Nanobody swaps against an HK97 gp10 family phage protein

Target, from Pseudoglutamicibacter cumminsii: MRIETKGLAKAARKLSPRDAHTIAGRVTEVAAVQLCNTAKTRTPVDTGHLRDSARWEAEIGQTQMIARVEYGADYAYWVEHGTSGPNGRPARRFVASSLEDVAPKYHEQLLKALRAGLVKKR

Starting nanobody, numbered sequentially along the chain: QVQLQESGGGLVQPGGSLTLSCAASGYPFYVVDNGWFRQAPGKENEGVAAINYNGGKTTYADSVKGRFTISRDNAKDTVYLRMNSLKPEDTAIYYCASGLDLSLDPEDYDYWGQGTQVTVSS

The two are predicted to dock like this:
């Protein structure tokens, strides 16, 4: 699961493309770390294996930047989404709820940082 | 408005120690690289130490290696310069600067503080 920024990096690059790209990449990296940490705090804990399998990644492309968290435990999908049927377990939504909280903060920080960069004298 | 304010300068005897601080405001501090620079009377502004945005990389001028340590605390929006084994040659006005490149070249920095005086004398 991931947070993406398209279009915003393109707009910022028109005004100061190298600096905007650098700023956006750094904000995206911090968002990936925050997403992973938030998801870890919400990960259902029995032995800690599921929580400890969480990894963050930031992909910094020319026109697209992606912050993501990934779980290495095979059963992570079913814990996140739940199971159906009479013996089903409810969705725990530890990743989805983390995305809902982190994504608006990421977008706010990205705009704030790009506005500060746009007023630089060059 | 981006602002940088140095503090912690003063008079110290040779062999003594000082820690300089640089408080930043007006931008998300975690997106910038920081450097410490110094200028003695009649001399050019020279890079002393620099640290990248997340603290993962540092660089030092040869004249201060092993004696000075740069660090940062992104929770406090502050960068530090710990100066040990001070020599009369270290006497200068010390400046904090922020930019988007890890560098000891003053031309690579966009925002500058007002400076703090360090005097090393008997």
């Amino acid at each position: 699961m991931r947070i993406e920024t398209k279009g915003l990096a393109k707009a910022a690059r028109k005004l100061s493309p190298r600096d905007a790209h650098t700023i956006a990449g750094r904000v995206t990296e911090v968002a990936a770390v925050q997403l992973c940490n938030t998801a870890k705090t919400r990960t259902p804990v029995d032995t800690g294996h599921l929580r400890d399998s969480a990894r963050w990644e930031a992909e910094i492309g020319q026109t697209q930047m992606i912050a993501r968290v990934e779980y290495g435990a095979d059963y992570a999908y079913w814990v996140e989404h739940g199971t159906s049927g009479p013996n089903g377990r409810p969705a725990r939504r530890f990743v989805a709820s983390s995305l809902e909280d982190v994504a608006p903060k990421y977008h706010e920080q990205l705009l704030k940082a790009l506005r500060a960069g746009l007023v630089k004298k060059r | 408005q981006v602002q940088l304010q140095e503090s912690g300068g003063g008079l110290v005897q040779p062999g003594g120690s000082l820690t300089l601080s640089c408080a930043a405001s007006g931008y998300p501090f975690y997106v910038v690289d920081n450097g410490w620079f110094r200028q003695a009377p009649g001399k050019e502004n020279e890079g002393v130490a620099a640290i990248n945005y997340n603290g993962g990389k540092t660089t030092y001028a040869d004249s201060v290696k092993g004696r000075f340590t740069i660090s940062r605390d992104n929770a406090k929006d502050t960068v530090y310069l710990r100066m040990n084994s001070l020599k009369p040659e270290d006497t200068a006005i010390y400046y904090c600067a922020s930019g988007l490149d890890l560098s000891l070249d003053p031309e690579d920095y966009d925002y500058w503080g007002q400076g703090t005086q360090v005097t090393v004398s008997s």

Every structure and binding outcome here is a computed prediction, not a measurement.

Nanobody P28 rests on target K112 and A113, and L100 on target D19 and I23. Would P28G/L100N be preferred over the starting parent sequence?

Result: No, predicted binding is far worse, with no reliable pose. Both swaps remove nonpolar surface, a plausible cause, though their effects cannot be separated.

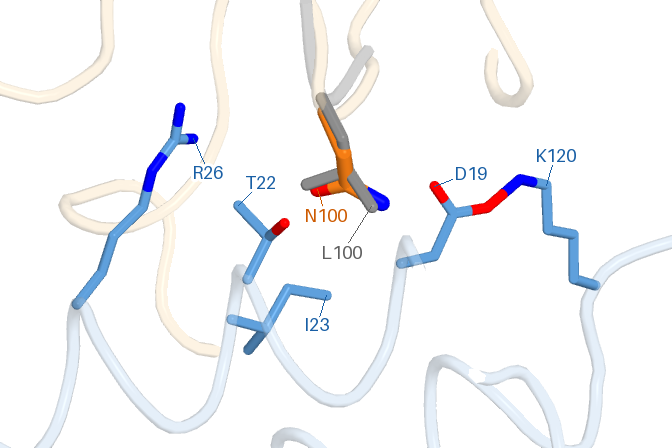
L100N near target D19, I23 and R26, with the old side chain gray, the new one orange and the target blue. Here and below, any dashes link polar atoms that lie close in one sampled model; a bond that most other predictions lack is treated as absent in the text.

Suppose P28W/G99E enlarges that same proline and puts a charge at G99, which has no stable target contact. What happens to binding?

Result: It would probably weaken. W28 adds contact with target Q109 and E99 forms a salt bridge with target K120, so the contacts do not explain the loss.

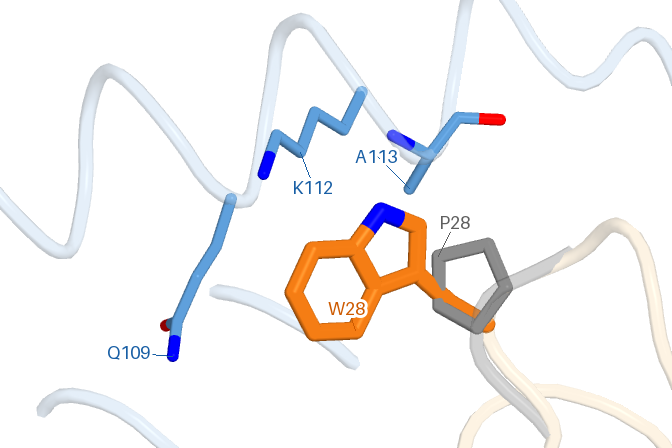
P28W near target Q109, K112 and A113, with the old binder overlaid on the new pose.

Y30 lies against target V27 and V30 and hydrogen-bonds to target Q109, while D101 pairs with target R18. Would Y30F/D101P bind better or worse?

Result: Worse, by prediction. F30 keeps the packing but lacks the hydrogen-bonding hydroxyl, and P101 loses the salt bridge. Either loss could matter.

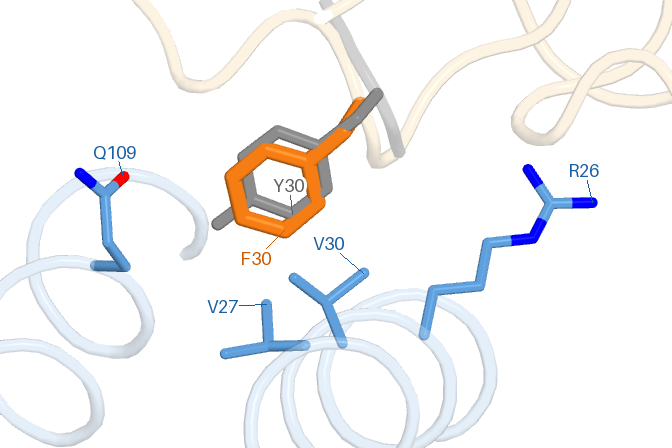
Y30F near target V27, V30 and Q109.

Y53 sits against target R26 and E29, hydrogen-bonding to the latter. Would Y53F/L100V, which also shortens the leucine on target D19 and I23, be preferred?

Result: No, the parent sequence is predicted to bind far better. The mutant has no dependable pose, so neither swap's role can be traced.

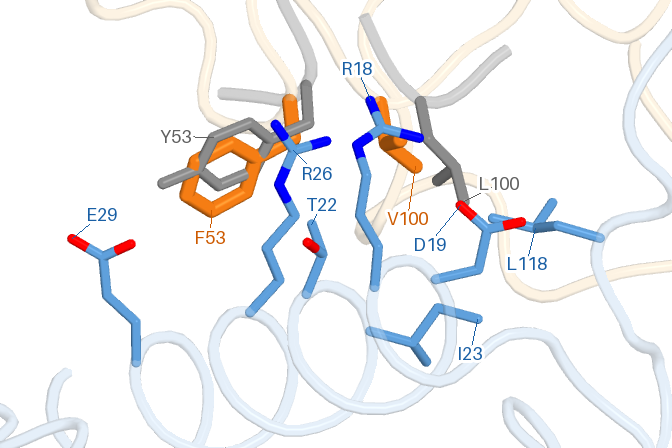
Y53F/L100V near target D19, I23, R26 and E29.

Y27 only grazes target A116, and D33 forms a salt bridge with target R26. What would Y27H/D33A do to binding?

Result: It would probably weaken greatly, and no convincing pose emerges. Losing the charged partner of target R26 is a likely reason, but D33A is never tested alone.

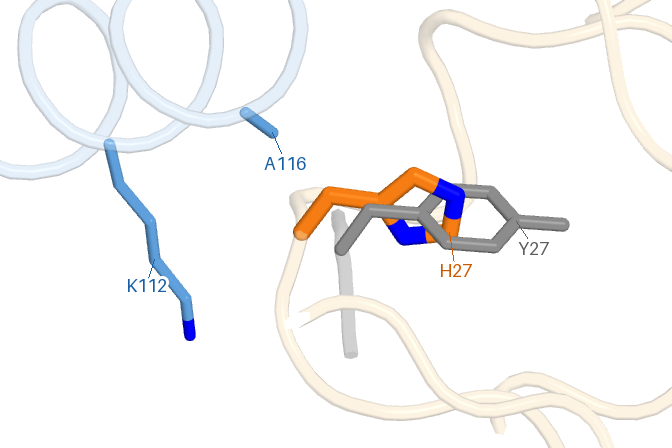
Y27H near target K112 and A116.

L100A/D101S trims the neighboring CDR3 residues that meet target D19, I23 and R18. Would this mutant bind better or worse?

Result: Predicted binding is worse. A100 reaches only target I23 and S101 loses the salt bridge. The pose shifts, bringing nanobody D110 near target D19, where like charges may repel.

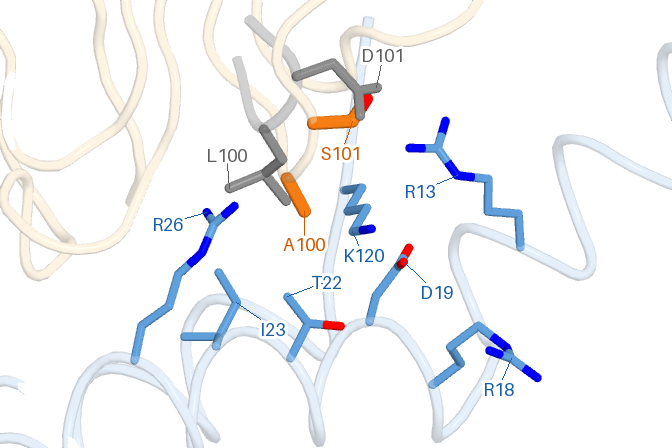
L100A/D101S near target R18, D19 and I23.

Would L100V/D101N, a more conservative change at those two contacts, be preferred?

Result: No, the prediction favors the parent sequence. V100 also reaches only target I23, and neutral N101 lets go of target R18. New hydrogen bonds to the backbone of target V119 and K121 apparently do not compensate.

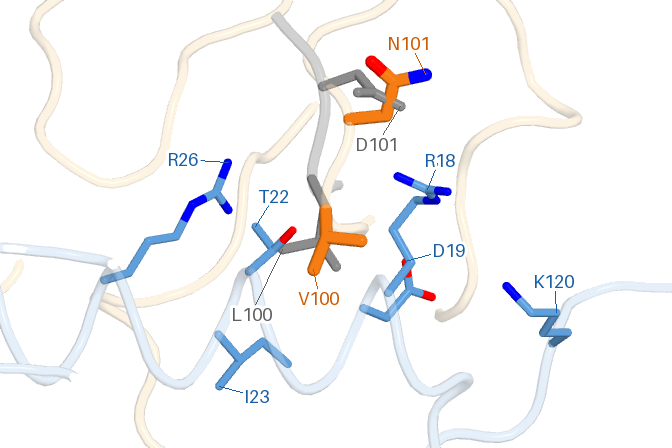
L100V/D101N near target R18, D19 and I23.

Suppose Y27P/Y53F replaces both the tyrosine grazing target A116 and the one hydrogen-bonded to target E29. What happens to binding?

Result: It would likely improve, and this mutant becomes the parent sequence. In a shifted pose, P27 packs against target A116 and L118, while F53 stays on target R26 and E29. Nanobody N54 now hydrogen-bonds to that glutamate, and the L100 backbone to target R26. Better nonpolar packing may contribute, but Y53F fared badly alongside L100V, so neither swap earns sole credit.

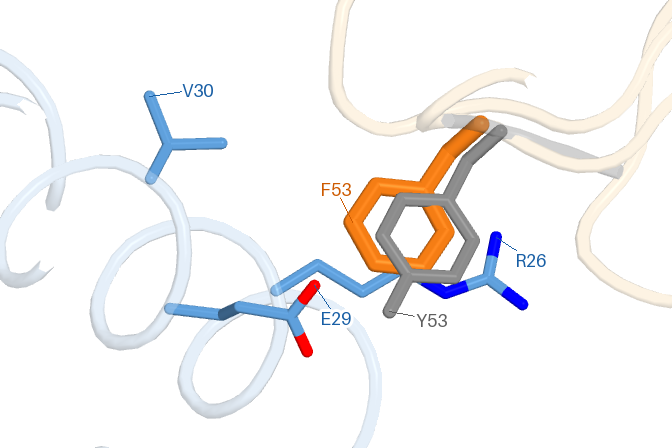
Y53F near target R26, E29 and V30.

P27 now covers target A116 and L118, and L100 touches target D19, I23, R26 and V119. Would P27G/L100G bind better or worse?

Result: Far worse, in the model. The pose moves and both glycines merely brush the target. Glycine offers no side chain for packing and may also loosen the loops.

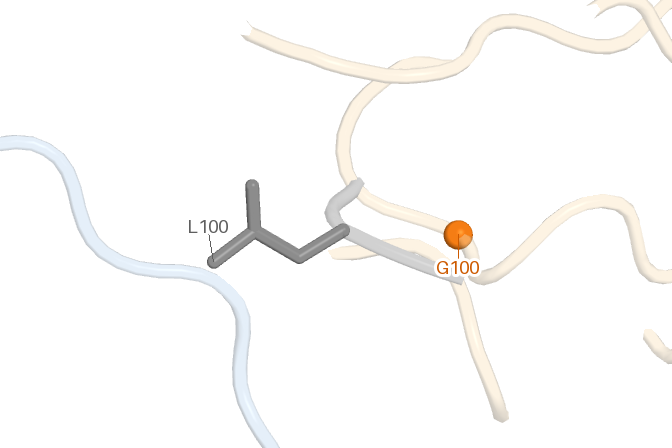
L100G, with the old binder overlaid on the new pose.

G99 lightly touches target R26 and V119. Would G99T/L100Y, which enlarges both it and the leucine on target I23, be preferred?

Result: No, predicted binding is much weaker. Y100 lies against target T22, I23 and R26, but nanobody V2 and P27 lose target L118. The added bulk may push the nanobody out of position.

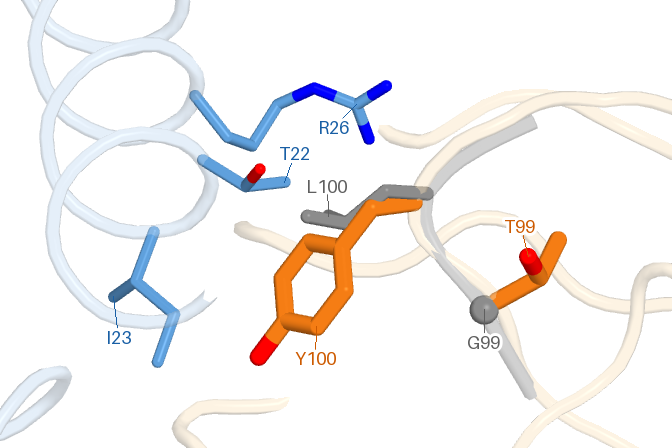
G99T/L100Y near target T22, I23 and R26, with the old binder overlaid on the new pose.

Y111 lies along target G117 to K120 and hydrogen-bonds to the backbone of target G117. Y30 contacts target V30 and Q109. What would Y30N/Y111Q do?

Result: Binding would probably weaken. N30 keeps only target V30, Q111 makes no lasting contact, and nanobody V2 and V31 lose target L118. The ring at 111 may help hold this target loop in place.

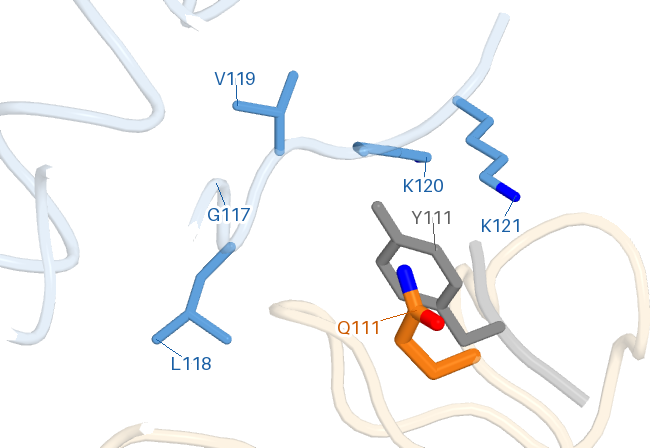
Y111Q beside target G117 to K121.

D101 is now only in slight contact with target R18. Would D101Y/Y111S, which also replaces the tyrosine along the target loop, bind better or worse?

Result: The prediction is far worse. Y101 gains packing on target R18 and D19 and a hydrogen bond to the latter, but S111 loses the loop. As the pose shifts, nanobody V2, P27 and V31 all leave target L118, again suggesting that Y111 supports its neighbors.

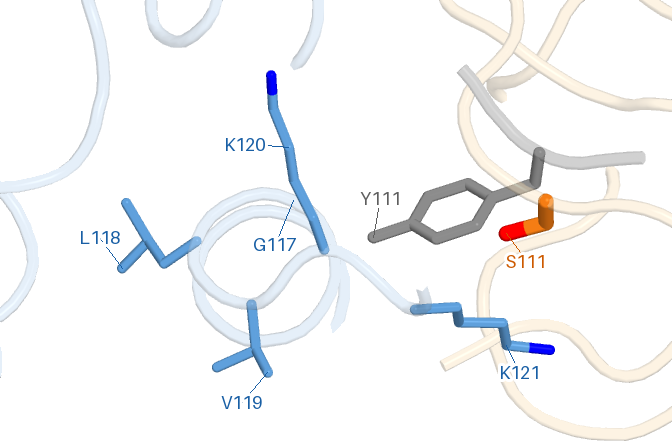
Y111S beside target G117 to K121.

P28 still rests on target K112 and A113, while N34 has no stable target contact. Would P28A/N34A be preferred?

Result: Yes, it is predicted to bind better and becomes the parent sequence. A28 touches only target A113, A34 stays off the target, and P27 loses target L118. However, nanobody V31 gains target I23, and Q1 forms a backbone hydrogen bond with target A116. Either swap might let CDR1 settle more favorably.

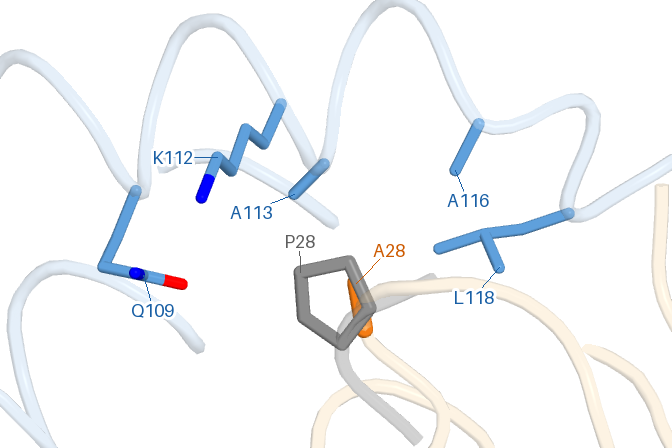
P28A near target K112, A113 and A116.

Suppose N54D/Y111T alters the asparagine hydrogen-bonded to target E29 and the tyrosine along target G117 to K120. What happens to binding?

Result: It would probably weaken. D54 places a negative charge beside the target glutamate, and T111 only skims target L118. Repulsion and lost packing are both plausible causes.

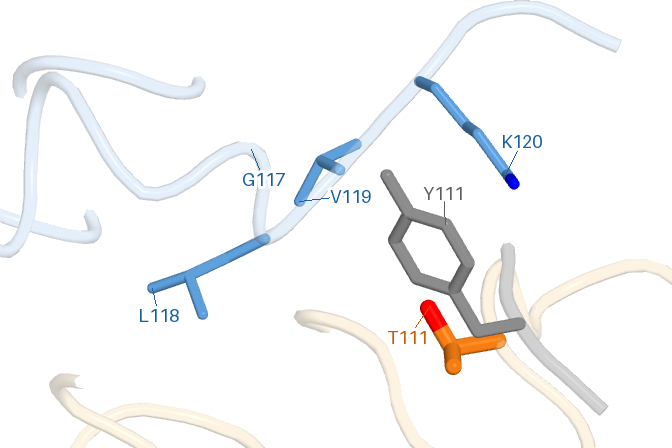
Y111T beside target G117 to K120.

A28 touches target A113, and F53 lies against target R26 and E29. Would A28S/F53W bind better or worse?

Result: Neither; predicted binding is about the same, so the parent sequence stays. S28 adds target L118 and W53 adds target V30, but the L100 backbone loses its hydrogen bond to target R26. Gains and losses may cancel.

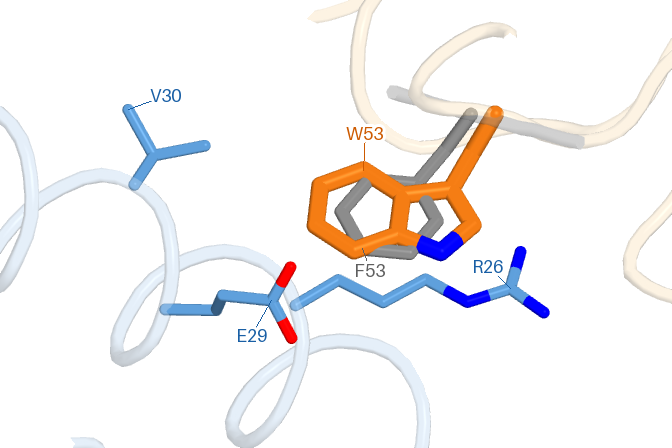
F53W near target R26, E29 and V30.

Would A34N/F53Y be preferred? It restores the starting residues at 34, which makes no stable contact, and 53, which meets target R26 and E29.

Result: No, predicted binding is far worse. Y53 regains its hydrogen bond to target E29, but N54 loses its own, and the L100 backbone loses its bond to target R26. The hydroxyl may compete with N54, although N34 could also act indirectly.

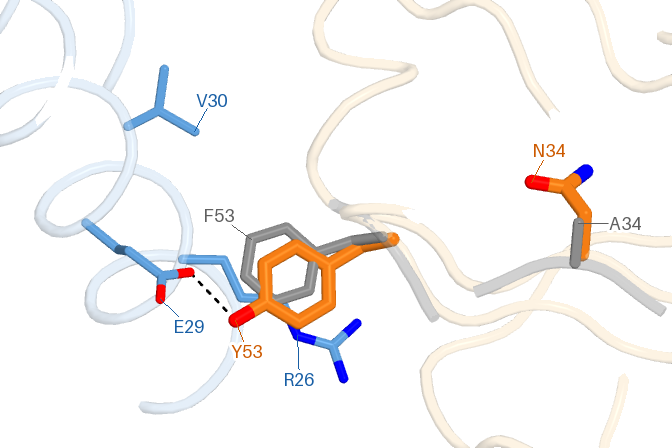
A34N/F53Y, shown with target R26, E29 and V30.

The best design overall carries Y27P/P28A/N34A/Y53F. It has a confidently modelled interface and is predicted to bind far better than the start.

Final nanobody: QVQLQESGGGLVQPGGSLTLSCAASGPAFYVVDAGWFRQAPGKENEGVAAINFNGGKTTYADSVKGRFTISRDNAKDTVYLRMNSLKPEDTAIYYCASGLDLSLDPEDYDYWGQGTQVTVSS

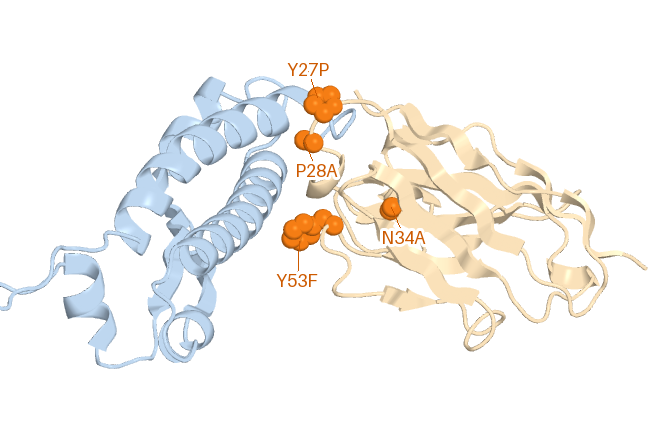
The final complex, with the target pale blue, the nanobody pale orange and the changed side chains as orange spheres.

Because the swaps come in pairs, preferences at single positions remain inferences. On the target helix spanning R18 to V30, the predictions favor nanobody leucine at 100 against target I23, and tyrosine at 30 against target V30. They favor aspartate at 33 for target R26, and at 101 for target R18 and R122. Beside target E29, they favor a ring without a hydroxyl at 53 and neutral asparagine at 54.

Around target A113 to K120, the predictions favor compact nanobody residues, proline at 27 and alanine at 28, together with tyrosine at 111 along the loop. Nanobody V2, V31 and V32 gather on target L118, and D110 pairs with target R122. Alanine at 34 accompanies the best design without a direct contact.

The predictions argue against shrinking L100 or enlarging it along with G99, replacing Y111 with a smaller polar residue, removing the aspartates that face arginines, and putting an acid beside target E29.